# Editing an antibody Fv against a helix-turn-helix transcriptional regulator

The target was a helix-turn-helix transcriptional regulator from Eubacteriales.

Target sequence: MPISYKKLFVLMQEKGLTTYRIRKESILSQSTLQNLRRGDNVSTEAIATLCRILHCQPGDIMEYVDD

Starting Fv, numbered sequentially along each chain: VH: QVQLQESGPGLVKPSQTLSLTCSFSGFSLSTTGLSVGWIRQPSGKGLEWLAYIEYDGEKPYNPSLKSRLTISKDTSKNQVSLKITSVTAADTAVYFCARKRGSNFDYWGQGTLVTVSS VL: DIQMTQSTSSLSASVGDRVTITCRASQRIDHALAWYQQKPGKAVKLLIYYTDYLYSGVPSRFSGSGSGTDYTLTISSLQQEDFATYFCQQQDDGSLTFGQGTKLEIK

Here is the predicted structure of the unmutated complex.
Amino acid sequence: MPISYKKLFVLMQEKGLTTYRIRKESILSQSTLQNLRRGDNVSTEAIATLCRILHCQPGDIMEYVDD
Amino acid sequence: QVQLQESGPGLVKPSQTLSLTCSFSGFSLSTTGLSVGWIRQPSGKGLEWLAYIEYDGEKPYNPSLKSRLTISKDTSKNQVSLKITSVTAADTAVYFCARKRGSNFDYWGQGTLVTVSS
Amino acid sequence: DIQMTQSTSSLSASVGDRVTITCRASQRIDHALAWYQQKPGKAVKLLIYYTDYLYSGVPSRFSGSGSGTDYTLTISSLQQEDFATYFCQQQDDGSLTFGQGTKLEIK
Repeated sequence: MPISYKKLFVLMQEKGLTTYRIRKESILSQSTLQNLRRGDNVSTEAIATLCRILHCQPGDIMEYVDD
Repeated sequence: QVQLQESGPGLVKPSQTLSLTCSFSGFSLSTTGLSVGWIRQPSGKGLEWLAYIEYDGEKPYNPSLKSRLTISKDTSKNQVSLKITSVTAADTAVYFCARKRGSNFDYWGQGTLVTVSS
Repeated sequence: DIQMTQSTSSLSASVGDRVTITCRASQRIDHALAWYQQKPGKAVKLLIYYTDYLYSGVPSRFSGSGSGTDYTLTISSLQQEDFATYFCQQQDDGSLTFGQGTKLEIK
């Protein structure tokens, strides 16, 4: 079942958080960032980390998309 | 309504320091995630990023020009300034300031031409 | 530094045409690629960010795609106001670099 992280990238743009800054500060790995971009598997720990940084809930950064 | 406007000297002699000011409205640089940066464009050529200054005071510079650049801000006046030392004819360009949000420059000024000529 | 190359400096087209503008990075960039529109005497406009996300207020005839080193901007049905110069920009390595631009001219 597909999970979209488009809401994450919209929120990151709104908050001014970049994938460059996430990598530079070692917040998430490059492979985790690639998975988020592609809608592939990421850990719930990665979701929690993003929610903490962005001050949001999981539903603000992800959604289920019907195929 | 976000607006940015560049102010500069128009003409600068070689070896002098070029000083530019960006005055903006419709946002504050105290806002998390915002930056103001400088981009230049020589006549008939592409865009070259120079520097930006972040809400938290970080000042990324283009590495190829870093030794000649100084960026600063005055948050209370909504201004960002750029200085370029030891200018040459290669520094002749239209200079833009722009707001950076995230990875992108989403609002730009209209640019100010600076000519380096003896 | 990651260099961005737009192999076509000038492109002629007619209103109604489908136009594709390409941009190539000297090394892979992690989809952190934006497209900008520049017209003489006007403020530069952001069109697309993160490869394929349309910036607010930009007409839906603009779209982006790409991965790895190769990226494209597509205008599905060219309008009179679309004649301009288009720049790509990358930010993956913390050094901002732009392509040299592609000028889209009326045929």

All structures and outcomes were predicted computationally, not measured by experiment.

## Heavy-chain R101L and G102R

The heavy-chain R101L/G102R variant was predicted to bind far less avidly than the starting design, the initial reference. Heavy-chain R101 had made a backbone hydrogen bond to target Q13, while G102 grazed target Q13, G16 and T18. The variant could not be placed reliably, leaving the cause unclear.

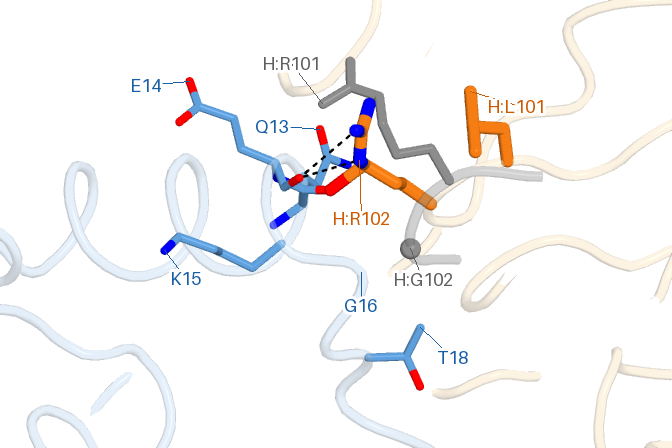
Heavy-chain R101L and G102R near target Q13, G16 and T18, with old side chains gray, new ones orange and target residues blue. Throughout, dashed lines are the polar contacts of just the one model drawn; some don't hold up in repeat predictions, and the text doesn't count them.

## Light-chain D92F and G94W

Predicted binding by the light-chain D92F/G94W variant resembled that of the reference, which stayed unchanged. Position 92 traded a salt bridge and backbone hydrogen bond with target R23 for packing and a backbone hydrogen bond with target R37. The tryptophan rested against target Y20, which glycine had only brushed. New packing may have offset the lost charge pair.

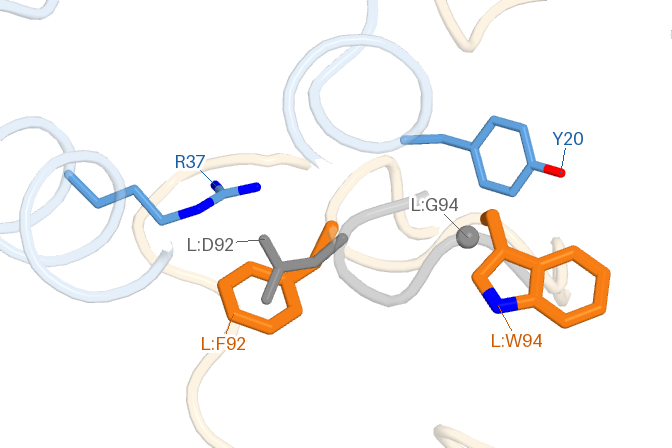
Light-chain D92F and G94W near target Y20 and R37, with the old binder overlaid on the new pose.

## Heavy-chain R101L and light-chain Y53D

Heavy-chain R101L with light-chain Y53D was a large loss for predicted binding. No dependable pose emerged. Light-chain Y53 had lain against target K6 and F9, and a small, charged aspartate would plausibly cover that surface poorly, although its effect was not isolated.

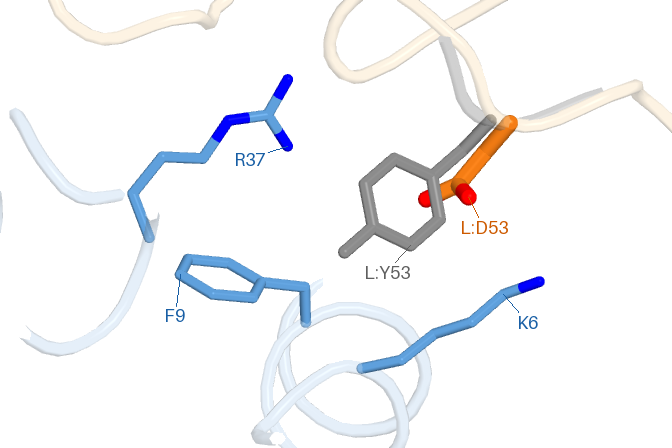
Light-chain Y53D near target K6, F9 and R37, overlaid on the earlier pose.

## Light-chain Y50M and D93N

Modeled together, light-chain Y50M and D93N appeared to leave binding about the same, and were not kept. Position 50 exchanged a backbone hydrogen bond to target R37 for hydrophobic contact with target F9 and V10, which suits methionine. Position 93 lost only marginal contact with target Y20 and R23.

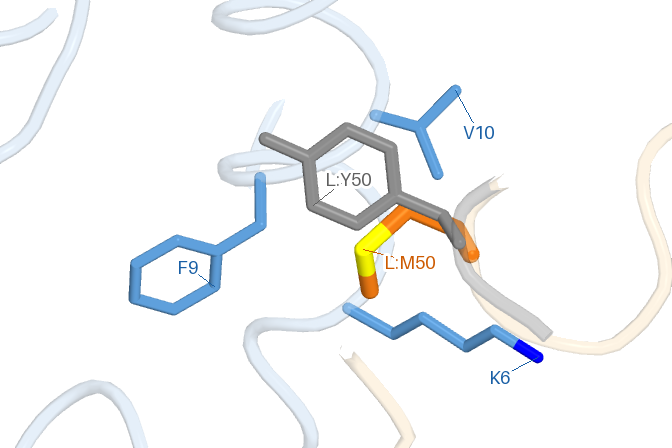
Light-chain Y50M near target K6, F9 and V10, with the old binder overlaid on the new pose.

## Heavy-chain R101A and G102R

The heavy-chain R101A/G102R variant was expected to bind far less avidly than the reference. Its placement was uncertain. G102R had now fared badly beside both leucine and alanine, suggesting that the loop needed glycine's small size or flexibility near target Q13, G16 and T18.

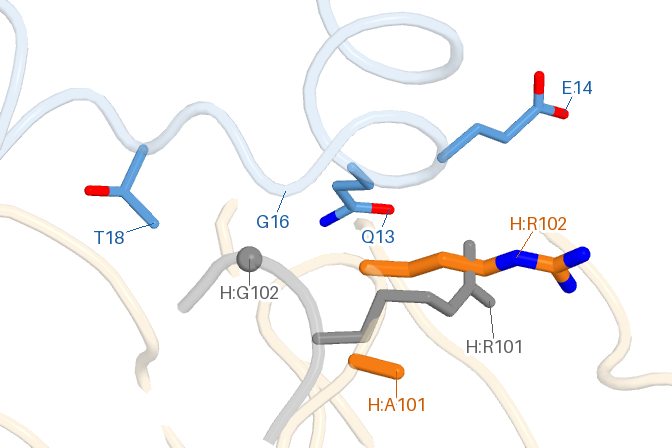
Heavy-chain R101A and G102R near target Q13, E14, G16 and T18.

## Light-chain R28N and G94V

Computed binding by the light-chain R28N/G94V variant trailed that of the reference. The arginine had only skimmed target Q34, and the glycine target Y20. With no trustworthy new pose, these faint contacts did not explain the decline.

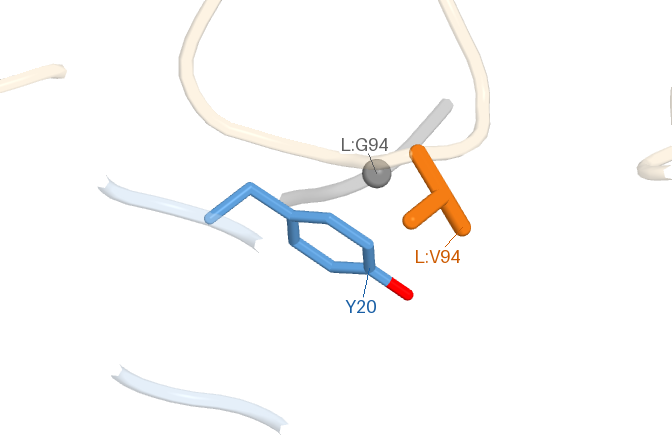
Light-chain G94V near target Y20, overlaid on the earlier pose.

## Light-chain Y49R and Y50L

Light-chain Y49R with Y50L was a large loss for modeled binding. Light-chain Y49, a framework residue, had leaned on target Q13, while Y50 made a backbone hydrogen bond to target R37. Removing adjacent rings may have dismantled a packing surface, but no reliable structure was available to show it.

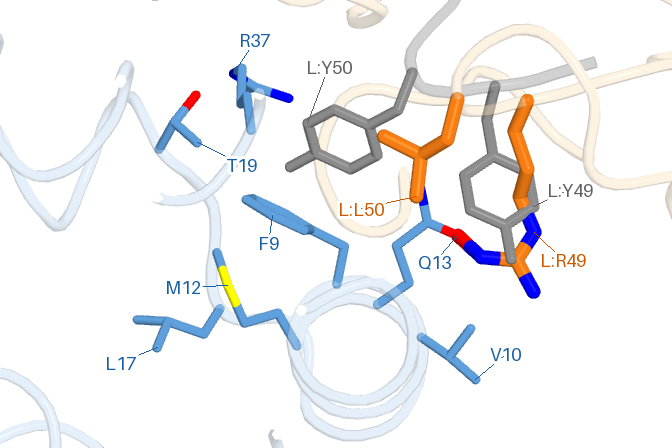
Light-chain Y49R and Y50L near target F9, V10, Q13 and R37.

## Heavy-chain E58D and light-chain D30Y

Modeled together, heavy-chain E58D and light-chain D30Y appeared to enhance binding greatly, and this variant became the reference. The shorter heavy-chain D58 kept the salt bridge to target K24 and added packing and a hydrogen bond with target Y20. Light-chain D30 had hardly reached the target, whereas Y30 lay against target R37 and R38; aromatic rings pair well with arginine's flat, charged group.

The pose shifted, and light-chain Y49 gained a hydrogen bond to target E14 while light-chain Y50 met target V10. Neither edit could be credited alone.

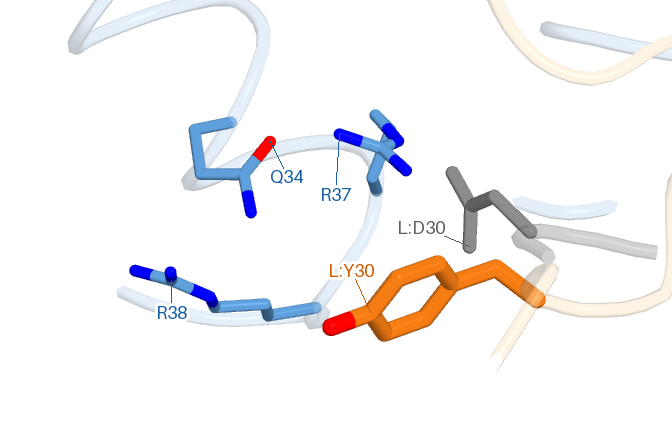
Light-chain D30Y near target Q34, R37 and R38, with the old binder overlaid on the new pose.

## Heavy-chain E54D and light-chain Y30E

The variant with heavy-chain E54D and light-chain Y30E was predicted to bind less avidly than the new reference. Heavy-chain D54 preserved the salt bridge to target R21, but light-chain E30 touched target R37 without R38. The recently gained contacts with target E14 and V10 also disappeared. Opposite charge seemed a poor substitute for a ring beside these arginines.

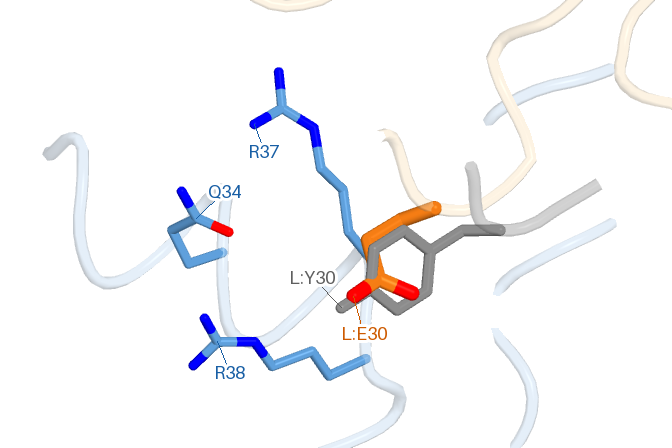
Light-chain Y30E near target Q34, R37 and R38.

## Heavy-chain Y55G and G102Y

Predicted binding by the heavy-chain Y55G/G102Y variant fell far behind that of the reference. No credible pose was found. Y55G removed a ring that had rested on target R21, while G102Y again put bulk in place of the loop glycine, possibly crowding the target near G16.

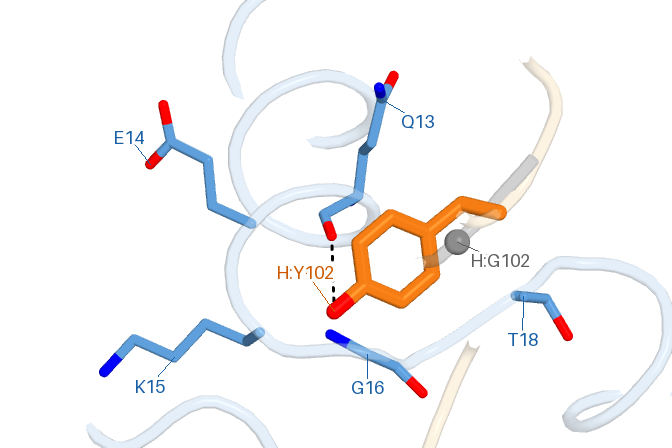
Heavy-chain G102Y near target Q13, G16 and T18.

## Heavy-chain S103H and N104Q

Heavy-chain S103H with N104Q was a loss for computed binding. Both positions kept their hydrogen bonds to target Q13, and the histidine added packing against target T18 and hydrogen bonds to T19. Light-chain Y49, however, lost its hydrogen bond to target E14. That loss may have mattered, but the local contacts did not explain the result.

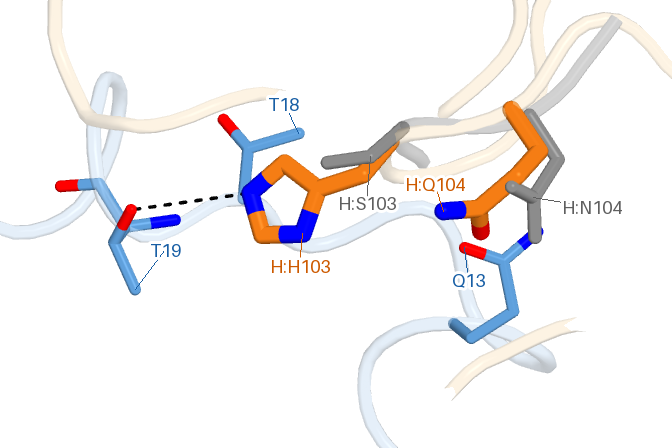
Heavy-chain S103H and N104Q near target Q13, T18 and T19.

## Light-chain Y30I and D92E

When modeled, light-chain Y30I and D92E appeared to impair binding severely. The isoleucine retained contact with target R37 but not R38. Light-chain D92 formed a salt bridge with target R37 in the reference, whereas the longer glutamate found no stable partner. Both edits thus probably loosened the hold on one arginine patch.

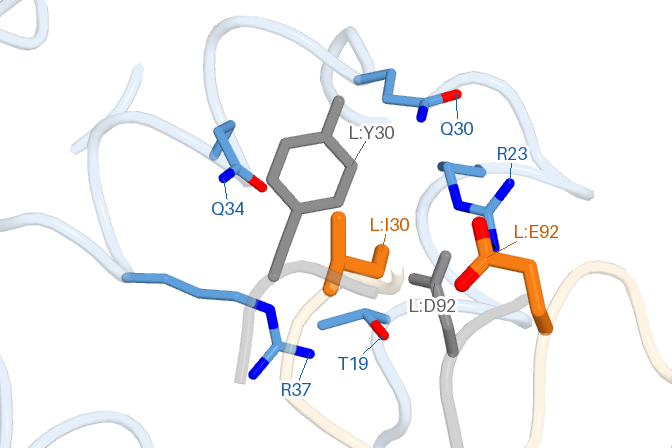
Light-chain Y30I and D92E near target R23, Q34 and R37, with the old binder overlaid on the new pose.

## Heavy-chain P60I and light-chain Y30F

The variant with heavy-chain P60I and light-chain Y30F was expected to bind more avidly than the reference, and replaced it. Phenylalanine still covered target R37 and R38, so the tyrosine hydroxyl seemed dispensable. Heavy-chain I60 gave up proline's contact with target Y20, but nearby heavy-chain D58 gained a salt bridge to target R21. Removing proline may have let the loop adjust, although the two edits' contributions were not separated.

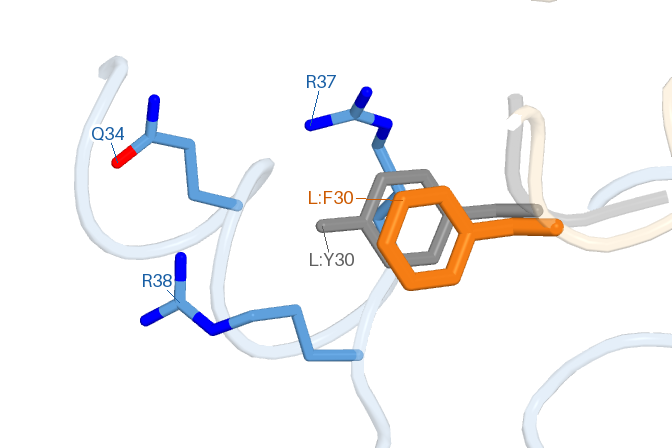
Light-chain Y30F near target Q34, R37 and R38.

## Light-chain Y49N and Y50I

Modeled binding by the light-chain Y49N/Y50I variant lagged far behind that of the new reference. Isoleucine maintained packing with target F9 and V10 and added K6. Asparagine, however, scarcely reached target Q13, losing tyrosine's packing there and its packing and hydrogen bond with target E14, probably the larger cost. The links from heavy-chain D58 to target R21 and light-chain Q91 to target Q13 also broke.

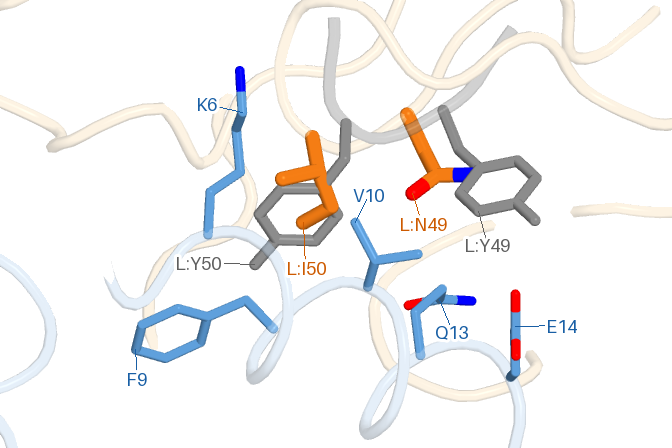
Light-chain Y49N and Y50I near target K6, F9, V10, Q13 and E14.

## Heavy-chain G33V and light-chain D52T

Heavy-chain G33V with light-chain D52T was a loss for predicted binding. Valine settled against target G16, and heavy-chain R101 gained a hydrogen bond to the backbone of target E14. Neutral threonine, though, could not keep aspartate's salt bridge to target K6. Heavy-chain D58 and light-chain Q91 again lost their bonds to target R21 and Q13, and these losses apparently outweighed the gains.

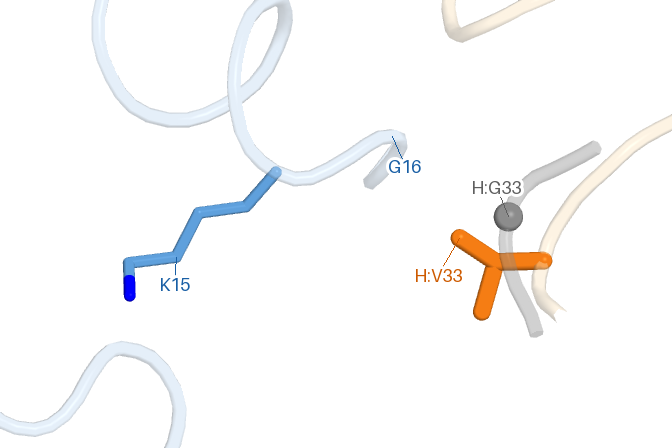
Heavy-chain G33V near target K15 and G16.

## Heavy-chain N104M and light-chain F30I

In the model, heavy-chain N104M and light-chain F30I appeared to impair binding. Methionine lacked the amide that had hydrogen-bonded to target Q13 and hardly touched that residue. Isoleucine once more reached target R37 but not R38. Surrounding contacts rearranged, with heavy-chain R101 shifting from target Q13 to E14, seemingly without compensating.

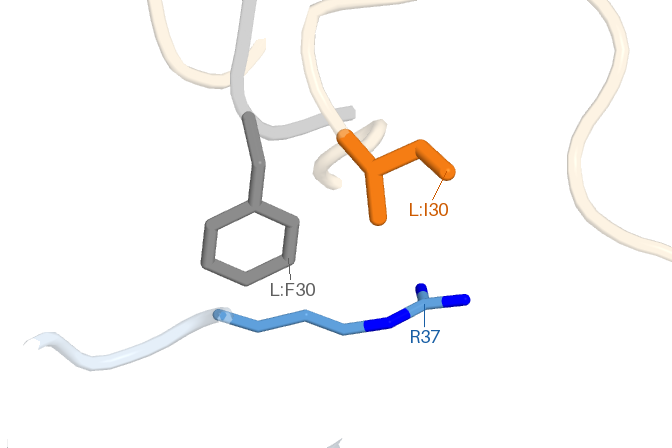
Light-chain F30I near target R37, with the old binder overlaid on the new pose.

## Heavy-chain Y55S and R101L

The heavy-chain Y55S/R101L variant was predicted to bind about as well as the reference, and was not kept. Serine gave up the packing against target R21. Leucine preserved the backbone hydrogen bond to target Q13, which needs no particular side chain, and added contact with target G16. This tolerance suggested that the earlier losses involving R101L owed more to heavy-chain G102R and light-chain Y53D, although the reference had since changed.

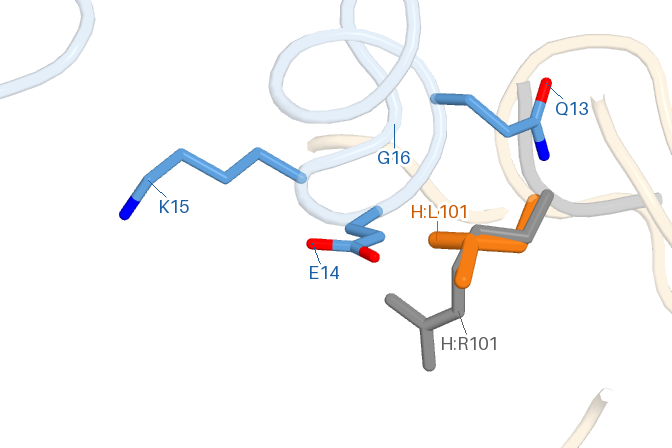
Heavy-chain R101L near target Q13, E14, K15 and G16.

## The final design and what the target wants

The best design carried heavy-chain E58D and P60I and light-chain D30F. It was predicted to bind far better than the start, with a confidently modeled interface.

Final sequence: VH: QVQLQESGPGLVKPSQTLSLTCSFSGFSLSTTGLSVGWIRQPSGKGLEWLAYIEYDGDKIYNPSLKSRLTISKDTSKNQVSLKITSVTAADTAVYFCARKRGSNFDYWGQGTLVTVSS VL: DIQMTQSTSSLSASVGDRVTITCRASQRIFHALAWYQQKPGKAVKLLIYYTDYLYSGVPSRFSGSGSGTDYTLTISSLQQEDFATYFCQQQDDGSLTFGQGTKLEIK

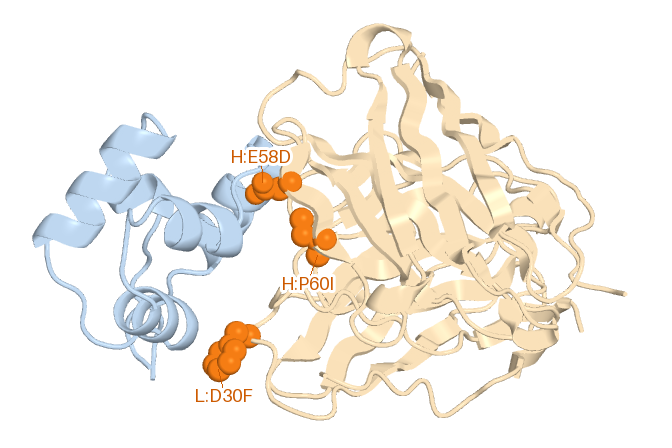
The final complex, with the target pale blue, the binder pale orange and side chains that differ from the start as orange spheres.

The predictions favored acidic side chains at heavy-chain 54, 56 and 58 facing target R21 and K24, with the short D58 also engaging target Y20. Light-chain aspartates at 52 and 92 paired with target K6 and R37, respectively. Light-chain 30 did best with an aromatic ring across target R37 and R38.

Along the target helix from K6 to E14, the predictions favored packing by light-chain Y49, Y50 and Y53, with hydrogen bonds to target Q13 from the amides of heavy-chain N104 and light-chain Q91.

Because edits came in pairs, the cautions remained inferences. The predictions argued against bulk at heavy-chain 102, removing the rings at light-chain 30, 49 or 53, neutralizing light-chain D52, and lengthening light-chain D92 or heavy-chain N104.